# Fitting a nanobody to a ribonuclease P protein

The target is the protein component of ribonuclease P, the enzyme that trims precursor tRNAs, from a Clostridiales bacterium. The site of interest is largely helical, with adjoining loops and a short stretch of strand, and it mixes hydrophobic, polar and charged side chains.

Target sequence: MQQQYRIRKNGHFRFVYRRGKHASGKLIRLHYVKARRIQVGFSVSRQVGGAVTRNLVKRRLRESFRHLIPDVKGGHYVFTANPASALASYQELSNQMRALLSRVDALKGAP

Starting nanobody: QVQLVESGGGLVQAGDSLTLSCAASGRTSGTTSMGWFRQHPGKEREFVASIRDRTGTTYYADSVKGRFTISRDDVKNMVYLQMNSLKPEDTAVYYCAALAVSPRGTYFGWTLYWGQGTQVTVSS

The two are predicted to dock like this:
């Protein structure tokens, strides 16, 4: 993930959590605040597993979002992995991510 | 609908082994992954192990790697967790879980099924 897209500060995460639209799936949750620039953060809870498992899930989420950057509107995005995300493949996480983006109206219009 | 029933829990001493079983029934054709989670007293559920239905690929939490083995019997629709070298820290309610997916137009619908849990208690 290119550094220009990363949310780094805890206050920024809290702002998106408080003010954002949200959508929840069985594997991941999304909070989204409309803004001009794309910024994204990823949170994976300890219930997902040990450090190796959490890093794998986080990497899959980053890669999924990276491929969607051309398709998303400007804004601040926070993705949170639920424990069941440890059961999911890259493709399953990516497909739910796109569905959640659609539900908060964060996808650009028809191609 | 998928129903999951766990069995094989009990009271054992540190160093013992147990095998947990999870019987899956109902419409299991959409299941892509099954696994085990556990819940320690006063804590949230945490991942233990999983197995992918088609590839057989397994994943383990760091705390159980090398001691626990997940396996699947496709004919019987059973998933097993072999737990060796049990420690008091392994004391928890163990839940079987299944992830099922189905197409919904351009998306997949996800359903997460849980069993009722089976208690494992490891005394020192």

Every structure and every effect on binding described here is computed rather than measured. The starting nanobody, 124 residues long, has no reliable placement on the target. Each variant is made from, and compared with, the best design so far, called the current lead. Swaps are always in the nanobody, whose binding loops are CDR1, CDR2 and CDR3, and numbering runs sequentially along each chain.

## Glutamine in place of Arg52

Does glutamine at this CDR2 position leave binding intact? No, it is predicted to impair binding. The swap removes a positive charge, but neither design docks convincingly, so contacts cannot explain the result.

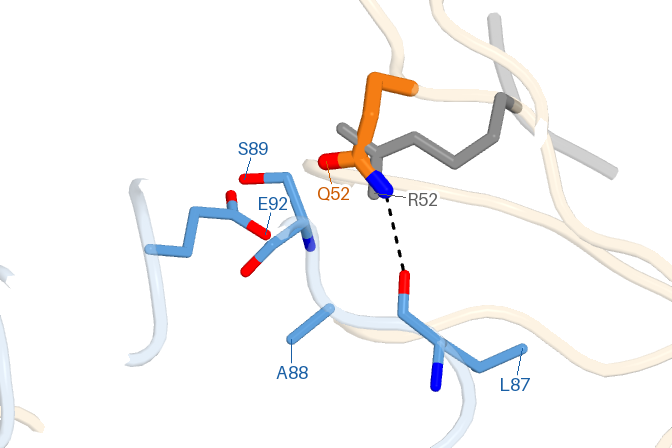
Glutamine (new side chain, orange) in place of Arg52 (old side chain, gray), with target Leu87, Ala88, Ser89 and Glu92 in blue. Dashes in these pictures mark polar contacts in a single prediction; only those that persist from model to model count as bonds in the text.

## Proline in place of Gly105

Does the variant with proline here in CDR3 lose affinity? No, it gains a great deal of predicted affinity and becomes the current lead. The nanobody now settles into a defined position, although Pro105 makes no lasting contact with the target. Glycine is flexible and proline restricts the backbone, so the swap may hold the loop in a useful shape.

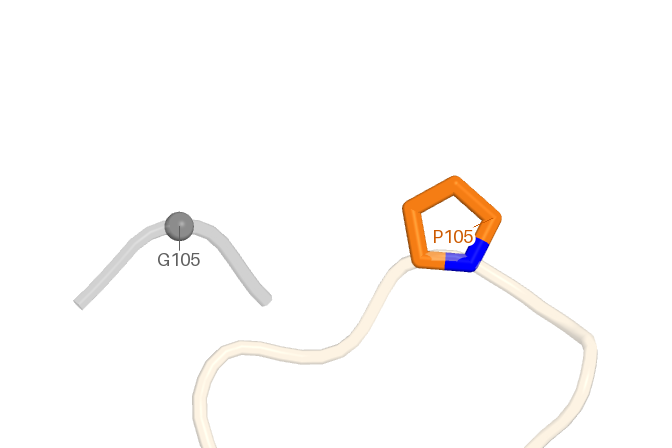
Proline in place of Gly105, with the old binder laid onto the new pose.

## Phenylalanine in place of Leu112

Phenylalanine at this CDR3 position would impair recognition of the target: true? True, predicted recognition suffers badly. Leu112 rests against target Lys26 and Ala84, whereas the variant has no dependable placement. The larger, rigid ring may not fit the loop as it stands.

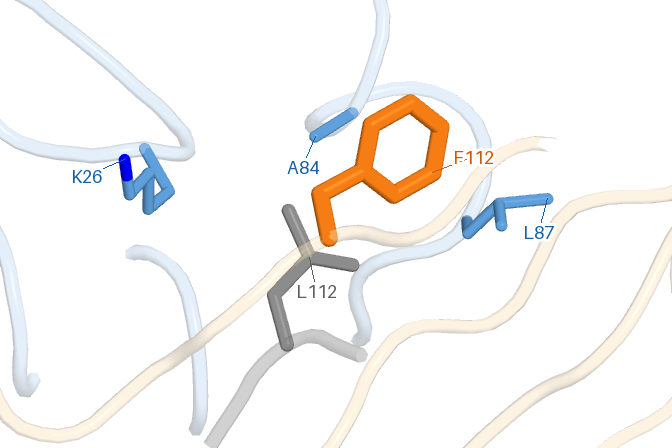
Phenylalanine in place of Leu112, with target Lys26, Ala84 and Leu87.

## Serine in place of Thr32, proline in place of Leu99

Can you tell whether Ser32 in CDR1 and Pro99 in CDR3 improve or worsen binding? They greatly worsen predicted binding. Thr32 hydrogen-bonds to target Glu92, and Leu99 lies against target Leu87 and Ala88, but the variant no longer docks reliably. Serine lacks threonine's methyl group, and proline shortens a hydrophobic side chain while constraining the backbone; either could be responsible.

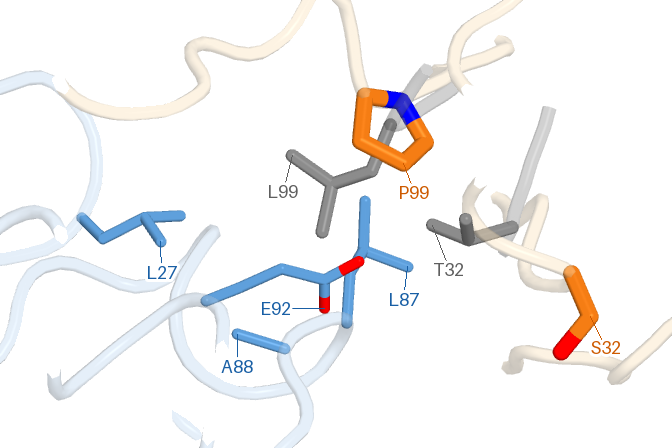
Serine in place of Thr32 and proline in place of Leu99, laid onto the earlier pose, with target Leu27, Leu87, Ala88 and Glu92.

## Aspartate in place of Tyr107, phenylalanine in place of Leu112

Do Asp107 and Phe112, both in CDR3, leave binding intact? Yes, and they are predicted to improve it, so both enter the current lead. Tyr107 has no consistent partner, while Asp107 makes a backbone hydrogen bond to target Gln96. Phe112 keeps leucine's contacts and also reaches target Leu87.

Elsewhere, binder Phe47 and Ser50 close on target Leu87, and binder Phe37 leaves target Ala84. At target Gln47, binder Glu44 takes over from Glu46, and a backbone bond with binder Phe47 disappears.

Since Phe112 alone fares badly, Asp107 makes the difference, perhaps by letting the loop accommodate the ring.

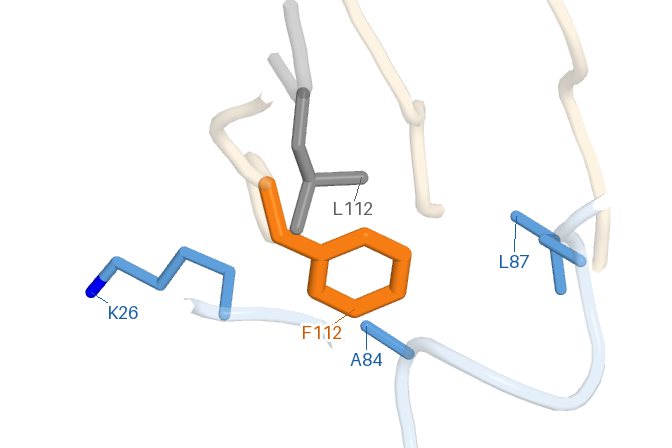
Phenylalanine in place of Leu112, with target Lys26, Ala84 and Leu87.

## Tyrosine in place of Ser33, threonine in place of Ser50

Does the variant with Tyr33 in CDR1 and Thr50 in CDR2 lose affinity? Yes, predicted affinity falls sharply. Both serines sit against target Leu87, and Ser33 also hydrogen-bonds to its backbone. The variant finds no clear binding position, plausibly because one or both larger side chains crowd that leucine.

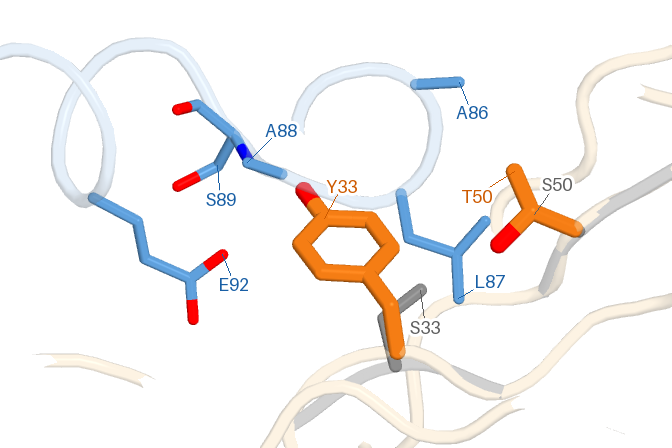
Tyrosine in place of Ser33 and threonine in place of Ser50, laid onto the earlier pose, with target Ala86 through Ser89 and Glu92.

## Leucine in place of Tyr59, valine in place of Thr111

Is it true that Leu59 in CDR2 and Val111 in CDR3 would impair recognition? It is, and the predicted loss is large. Tyr59 only grazes target Arg60, as Thr111 does target Lys26, yet the variant cannot be placed with confidence. Such light contacts do not explain the loss.

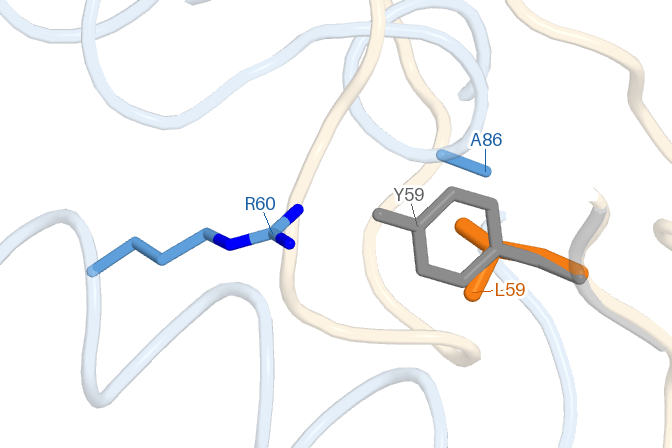
Leucine in place of Tyr59, laid onto the earlier pose, with target Arg60 and Ala86.

## Asparagine in place of Thr32

Does asparagine here in CDR1 improve or worsen binding? It makes modelled binding much worse. Thr32 hydrogen-bonds to target Glu92, and the swap leaves no trustworthy docking. Asparagine can also donate hydrogen bonds, so threonine's short, branched shape may matter. That would fit the earlier variant containing Ser32.

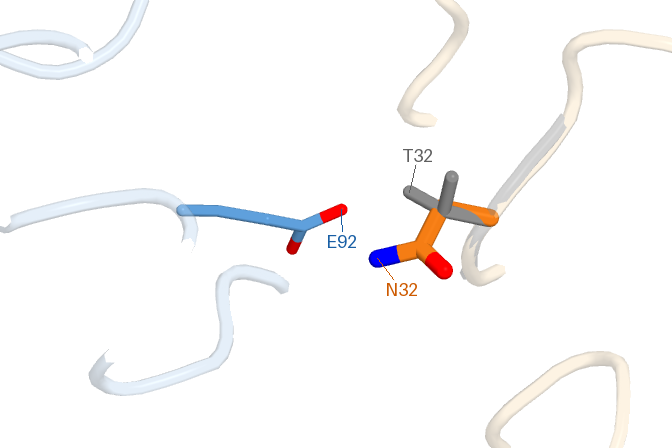
Asparagine in place of Thr32, laid onto the earlier pose, with target Glu92.

## Leucine in place of Phe108

Does leucine at this CDR3 position leave binding intact? Yes, predicted binding is essentially untouched, and the current lead stays. Phe108 covers target Ser24, Gln96, Ala99, Leu100 and Arg103. Leucine gives up the serine and arginine but keeps the other three, plus the backbone hydrogen bond to target Gln96. Those central contacts appear sufficient.

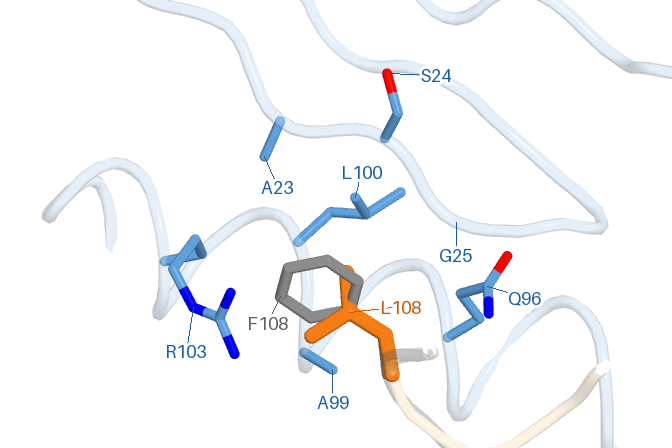
Leucine in place of Phe108, with target Ser24, Gln96, Ala99, Leu100 and Arg103.

## Tyrosine in place of Arg52, proline in place of Trp110

Does the variant with Tyr52 in CDR2 and Pro110 in CDR3 lose affinity? Yes, the computed loss is large. Arg52 forms a salt bridge with target Glu92 and a hydrogen bond to the backbone of target Leu87. Trp110 hydrogen-bonds to that same glutamate and lies along target Glu92, Asn95 and Gln96.

Tyr52 merely leans on target Ser89, and Pro110 on target Leu27. Binder Phe47 and Ser50 also leave target Leu87, and binder Asp107 loses its backbone bond. The lost polar network is a likely cause, though neither swap can be singled out.

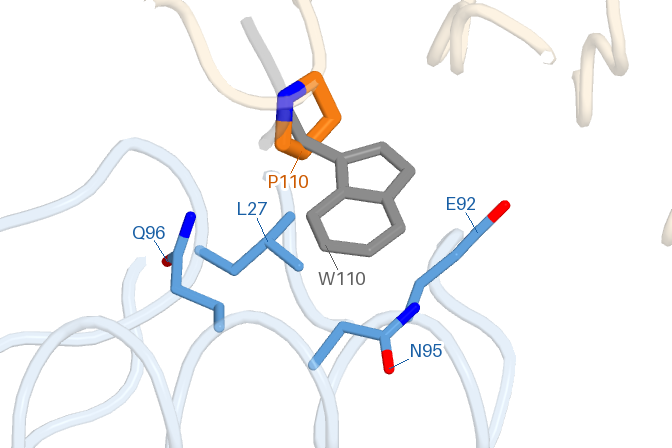
Proline in place of Trp110, with target Leu27, Glu92, Asn95 and Gln96.

## Tyrosine in place of Trp110

Tyrosine at this CDR3 position would impair recognition: true? Not true; predicted recognition improves, and Tyr110 joins the current lead. The hydrogen bond moves from target Glu92 to Asn95. The ring stays against both, while trading target Gln96 for Leu27, and binder Phe47 regains its backbone bond with target Gln47. A smaller ring with a polar tip seems to suit this partly hydrophobic, partly polar spot.

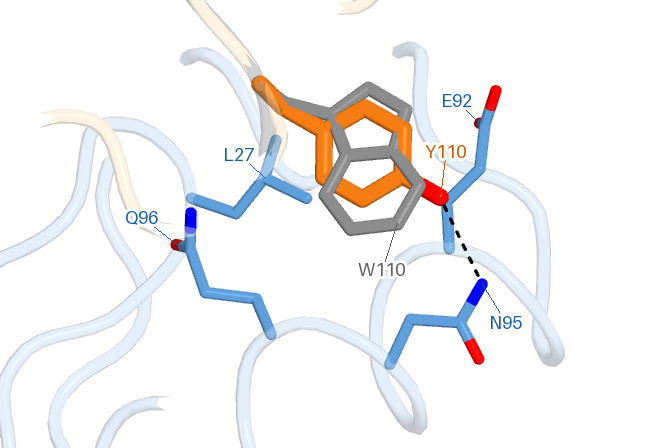
Tyrosine in place of Trp110, with target Leu27, Glu92, Asn95 and Gln96.

## Aspartate in place of Thr111

Can you tell whether aspartate here in CDR3 improves or worsens binding? Neither; it looks neutral in the prediction and is not kept. Thr111 only brushes target Lys26, whereas Asp111 presses against it and forms a salt bridge. The cost of drawing both charges away from water may cancel their attraction.

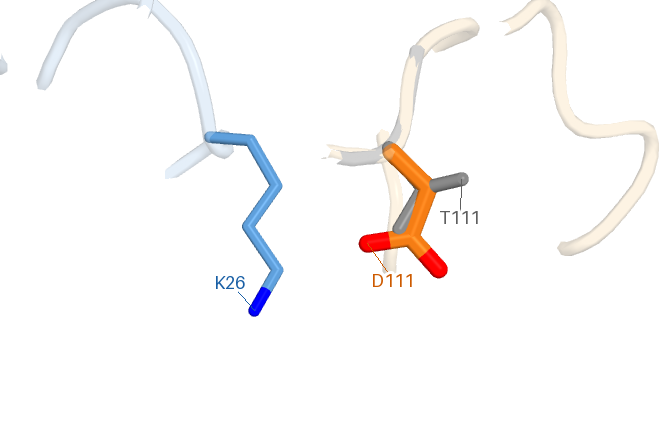
Aspartate in place of Thr111, with target Lys26.

## Alanine in place of Ser33, leucine in place of Phe108

Do Ala33 in CDR1 and Leu108 in CDR3 leave binding intact? Yes, modelled binding is about the same, and neither is carried forward. Alanine still touches target Leu87 but loses serine's hydrogen bond, while leucine again keeps phenylalanine's central contacts. Binder Pro105 gains a backbone hydrogen bond to target Arg103, without a net benefit.

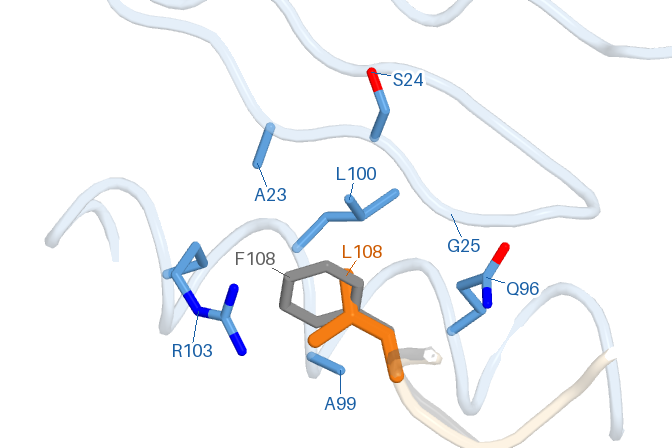
Leucine in place of Phe108, with target Gln96, Ala99, Leu100 and Arg103.

## Alanine in place of Ser33, threonine in place of Pro103

Does the variant with Ala33 in CDR1 and Thr103 in CDR3 lose affinity? No, predicted affinity is preserved, and the current lead stands. Ala33 drops the hydrogen bond to target Leu87 and only skims that residue. Binder position 103 has no lasting target contact before or after, which may explain its tolerance.

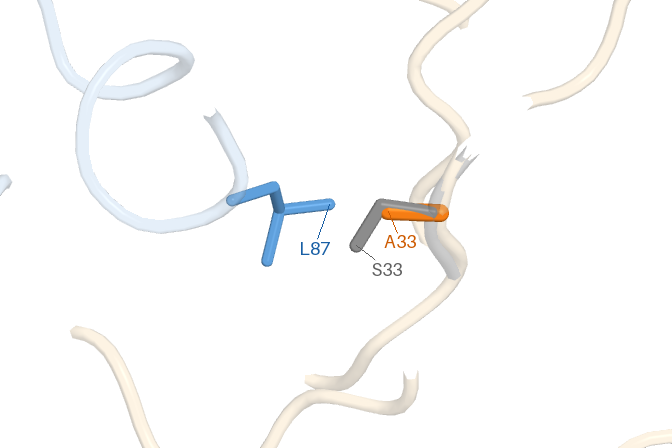
Alanine in place of Ser33, with target Leu87.

## Leucine in place of Phe108, alongside Tyr110

Is it true that Leu108 would impair recognition now that the binder carries Tyr110? No, predicted recognition stays steady, and Phe108 remains. Leucine again releases target Ser24 and Arg103 while holding target Gln96, Ala99 and Leu100, so an aromatic ring seems optional here.

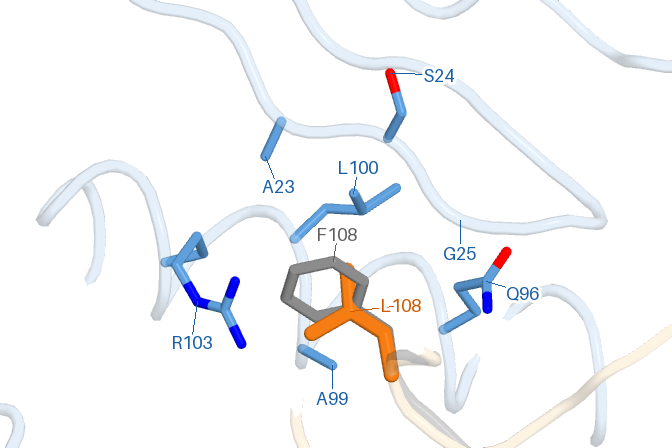
Leucine in place of Phe108, with target Ser24, Gln96, Ala99, Leu100 and Arg103.

## Lysine in place of Arg54, leucine in place of Phe108

Do Lys54 in CDR2 and Leu108 in CDR3 improve or worsen binding? Neither; the pair is predicted to be neutral and is set aside. Position 54 keeps its charge and still has no regular target partner, and Leu108 covers its usual smaller patch. Binder Pro105 gains a backbone bond to target Arg103, while binder Phe47 loses its own to target Gln47.

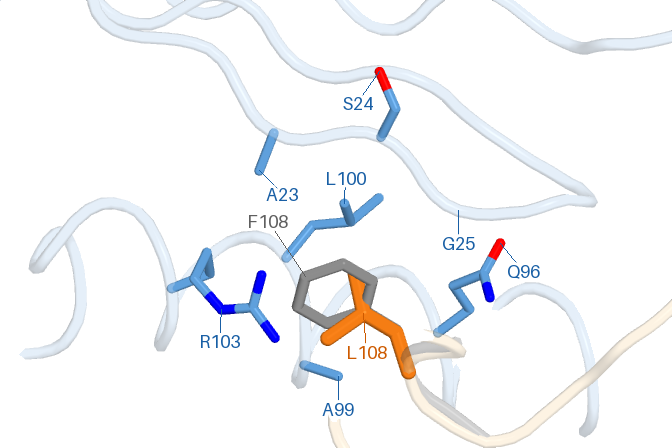
Leucine in place of Phe108, with target Gln96, Ala99, Leu100 and Arg103.

## Alanine in place of Ser33

Does alanine alone at this CDR1 position leave binding intact? Yes, computed binding hardly moves, and Ser33 stays. The hydrogen bond and most of the contact with target Leu87 go, as does the backbone bond between binder Phe47 and target Gln47. Neither bond appears essential.

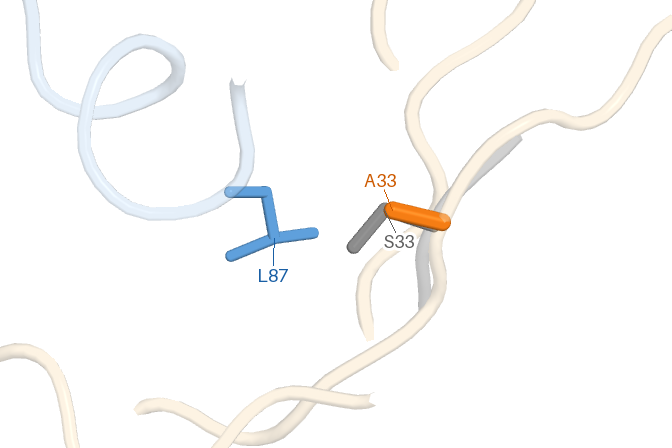
Alanine in place of Ser33, with target Leu87.

## Glycine in place of Phe108

Does the variant with glycine here in CDR3 lose affinity? Yes, predicted affinity drops. The backbone hydrogen bond to target Gln96 survives, but all of the ring's packing vanishes. Binder Tyr110 picks up target Gln96, while binder Phe112 leaves target Lys26 and binder Phe47 loses its bond to target Gln47. Since leucine is tolerated, missing hydrophobic bulk is a likely cause, perhaps with added flexibility.

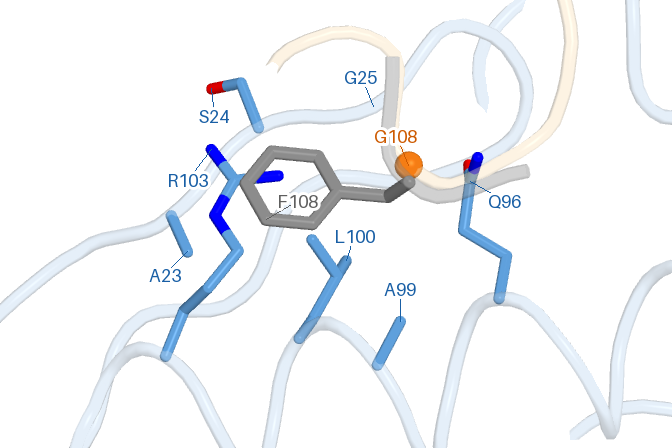
Glycine in place of Phe108, with target Ser24, Gln96, Ala99, Leu100 and Arg103.

## Histidine in place of Phe108, methionine in place of Phe112

His108 and Met112 in CDR3 would impair recognition: true? True, recognition is predicted to weaken. Histidine keeps the backbone bond but loses target Ser24 and Ala99. Methionine keeps target Ala84 and Leu87 but loses Lys26, and binder Ser50 leaves target Leu87. A polar ring may suit the hydrophobic patch poorly, though either swap could be responsible.

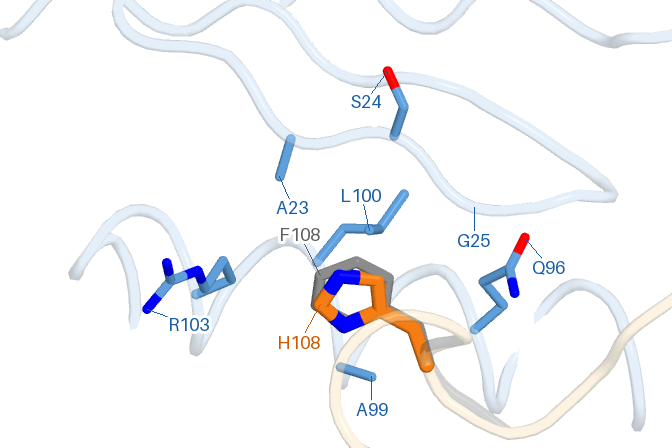
Histidine in place of Phe108, with target Ser24, Gln96, Ala99, Leu100 and Arg103.

## What this target wants from a binder

The best design carries proline in place of Gly105, aspartate in place of Tyr107, tyrosine in place of Trp110 and phenylalanine in place of Leu112. It is predicted to bind far better than the starting nanobody, with a confidently modelled interface.

Final sequence: QVQLVESGGGLVQAGDSLTLSCAASGRTSGTTSMGWFRQHPGKEREFVASIRDRTGTTYYADSVKGRFTISRDDVKNMVYLQMNSLKPEDTAVYYCAALAVSPRPTDFGYTFYWGQGTQVTVSS

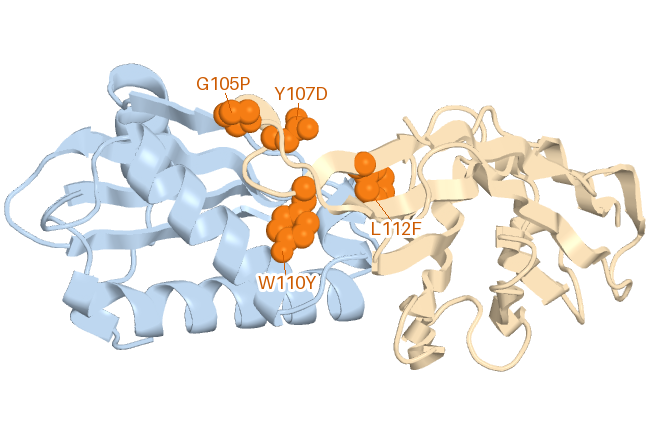
The final complex, with the target pale blue, the binder pale orange and side chains that differ from the start as orange spheres.

The predictions favor a binder that surrounds target Leu87, here with hydrophobic Phe37, Phe47, Leu99 and Phe112 and small Ser33 and Ser50. Alanine also serves at position 33. Next door, they favor polar partners for target Glu92: a hydrogen bond from binder Thr32 and a salt bridge from binder Arg52.

In CDR3, they favor proline at 105, apparently for shape, and tyrosine at 110 to meet target Leu27 and Asn95. Position 108 does best with a sizeable hydrophobic side chain, phenylalanine or leucine, against target Ala99 and Leu100. Binder Phe112 is favored only in company with Asp107.

The predictions argue against asparagine at binder position 32 and glycine at 108. Less certainly, because these swaps come in pairs, they discourage extra bulk at 33 and 50, proline at 99 or 110, Leu59 with Val111, and His108 with Met112. An added salt bridge to target Lys26 brings no predicted gain, so a new contact does not by itself make a better design.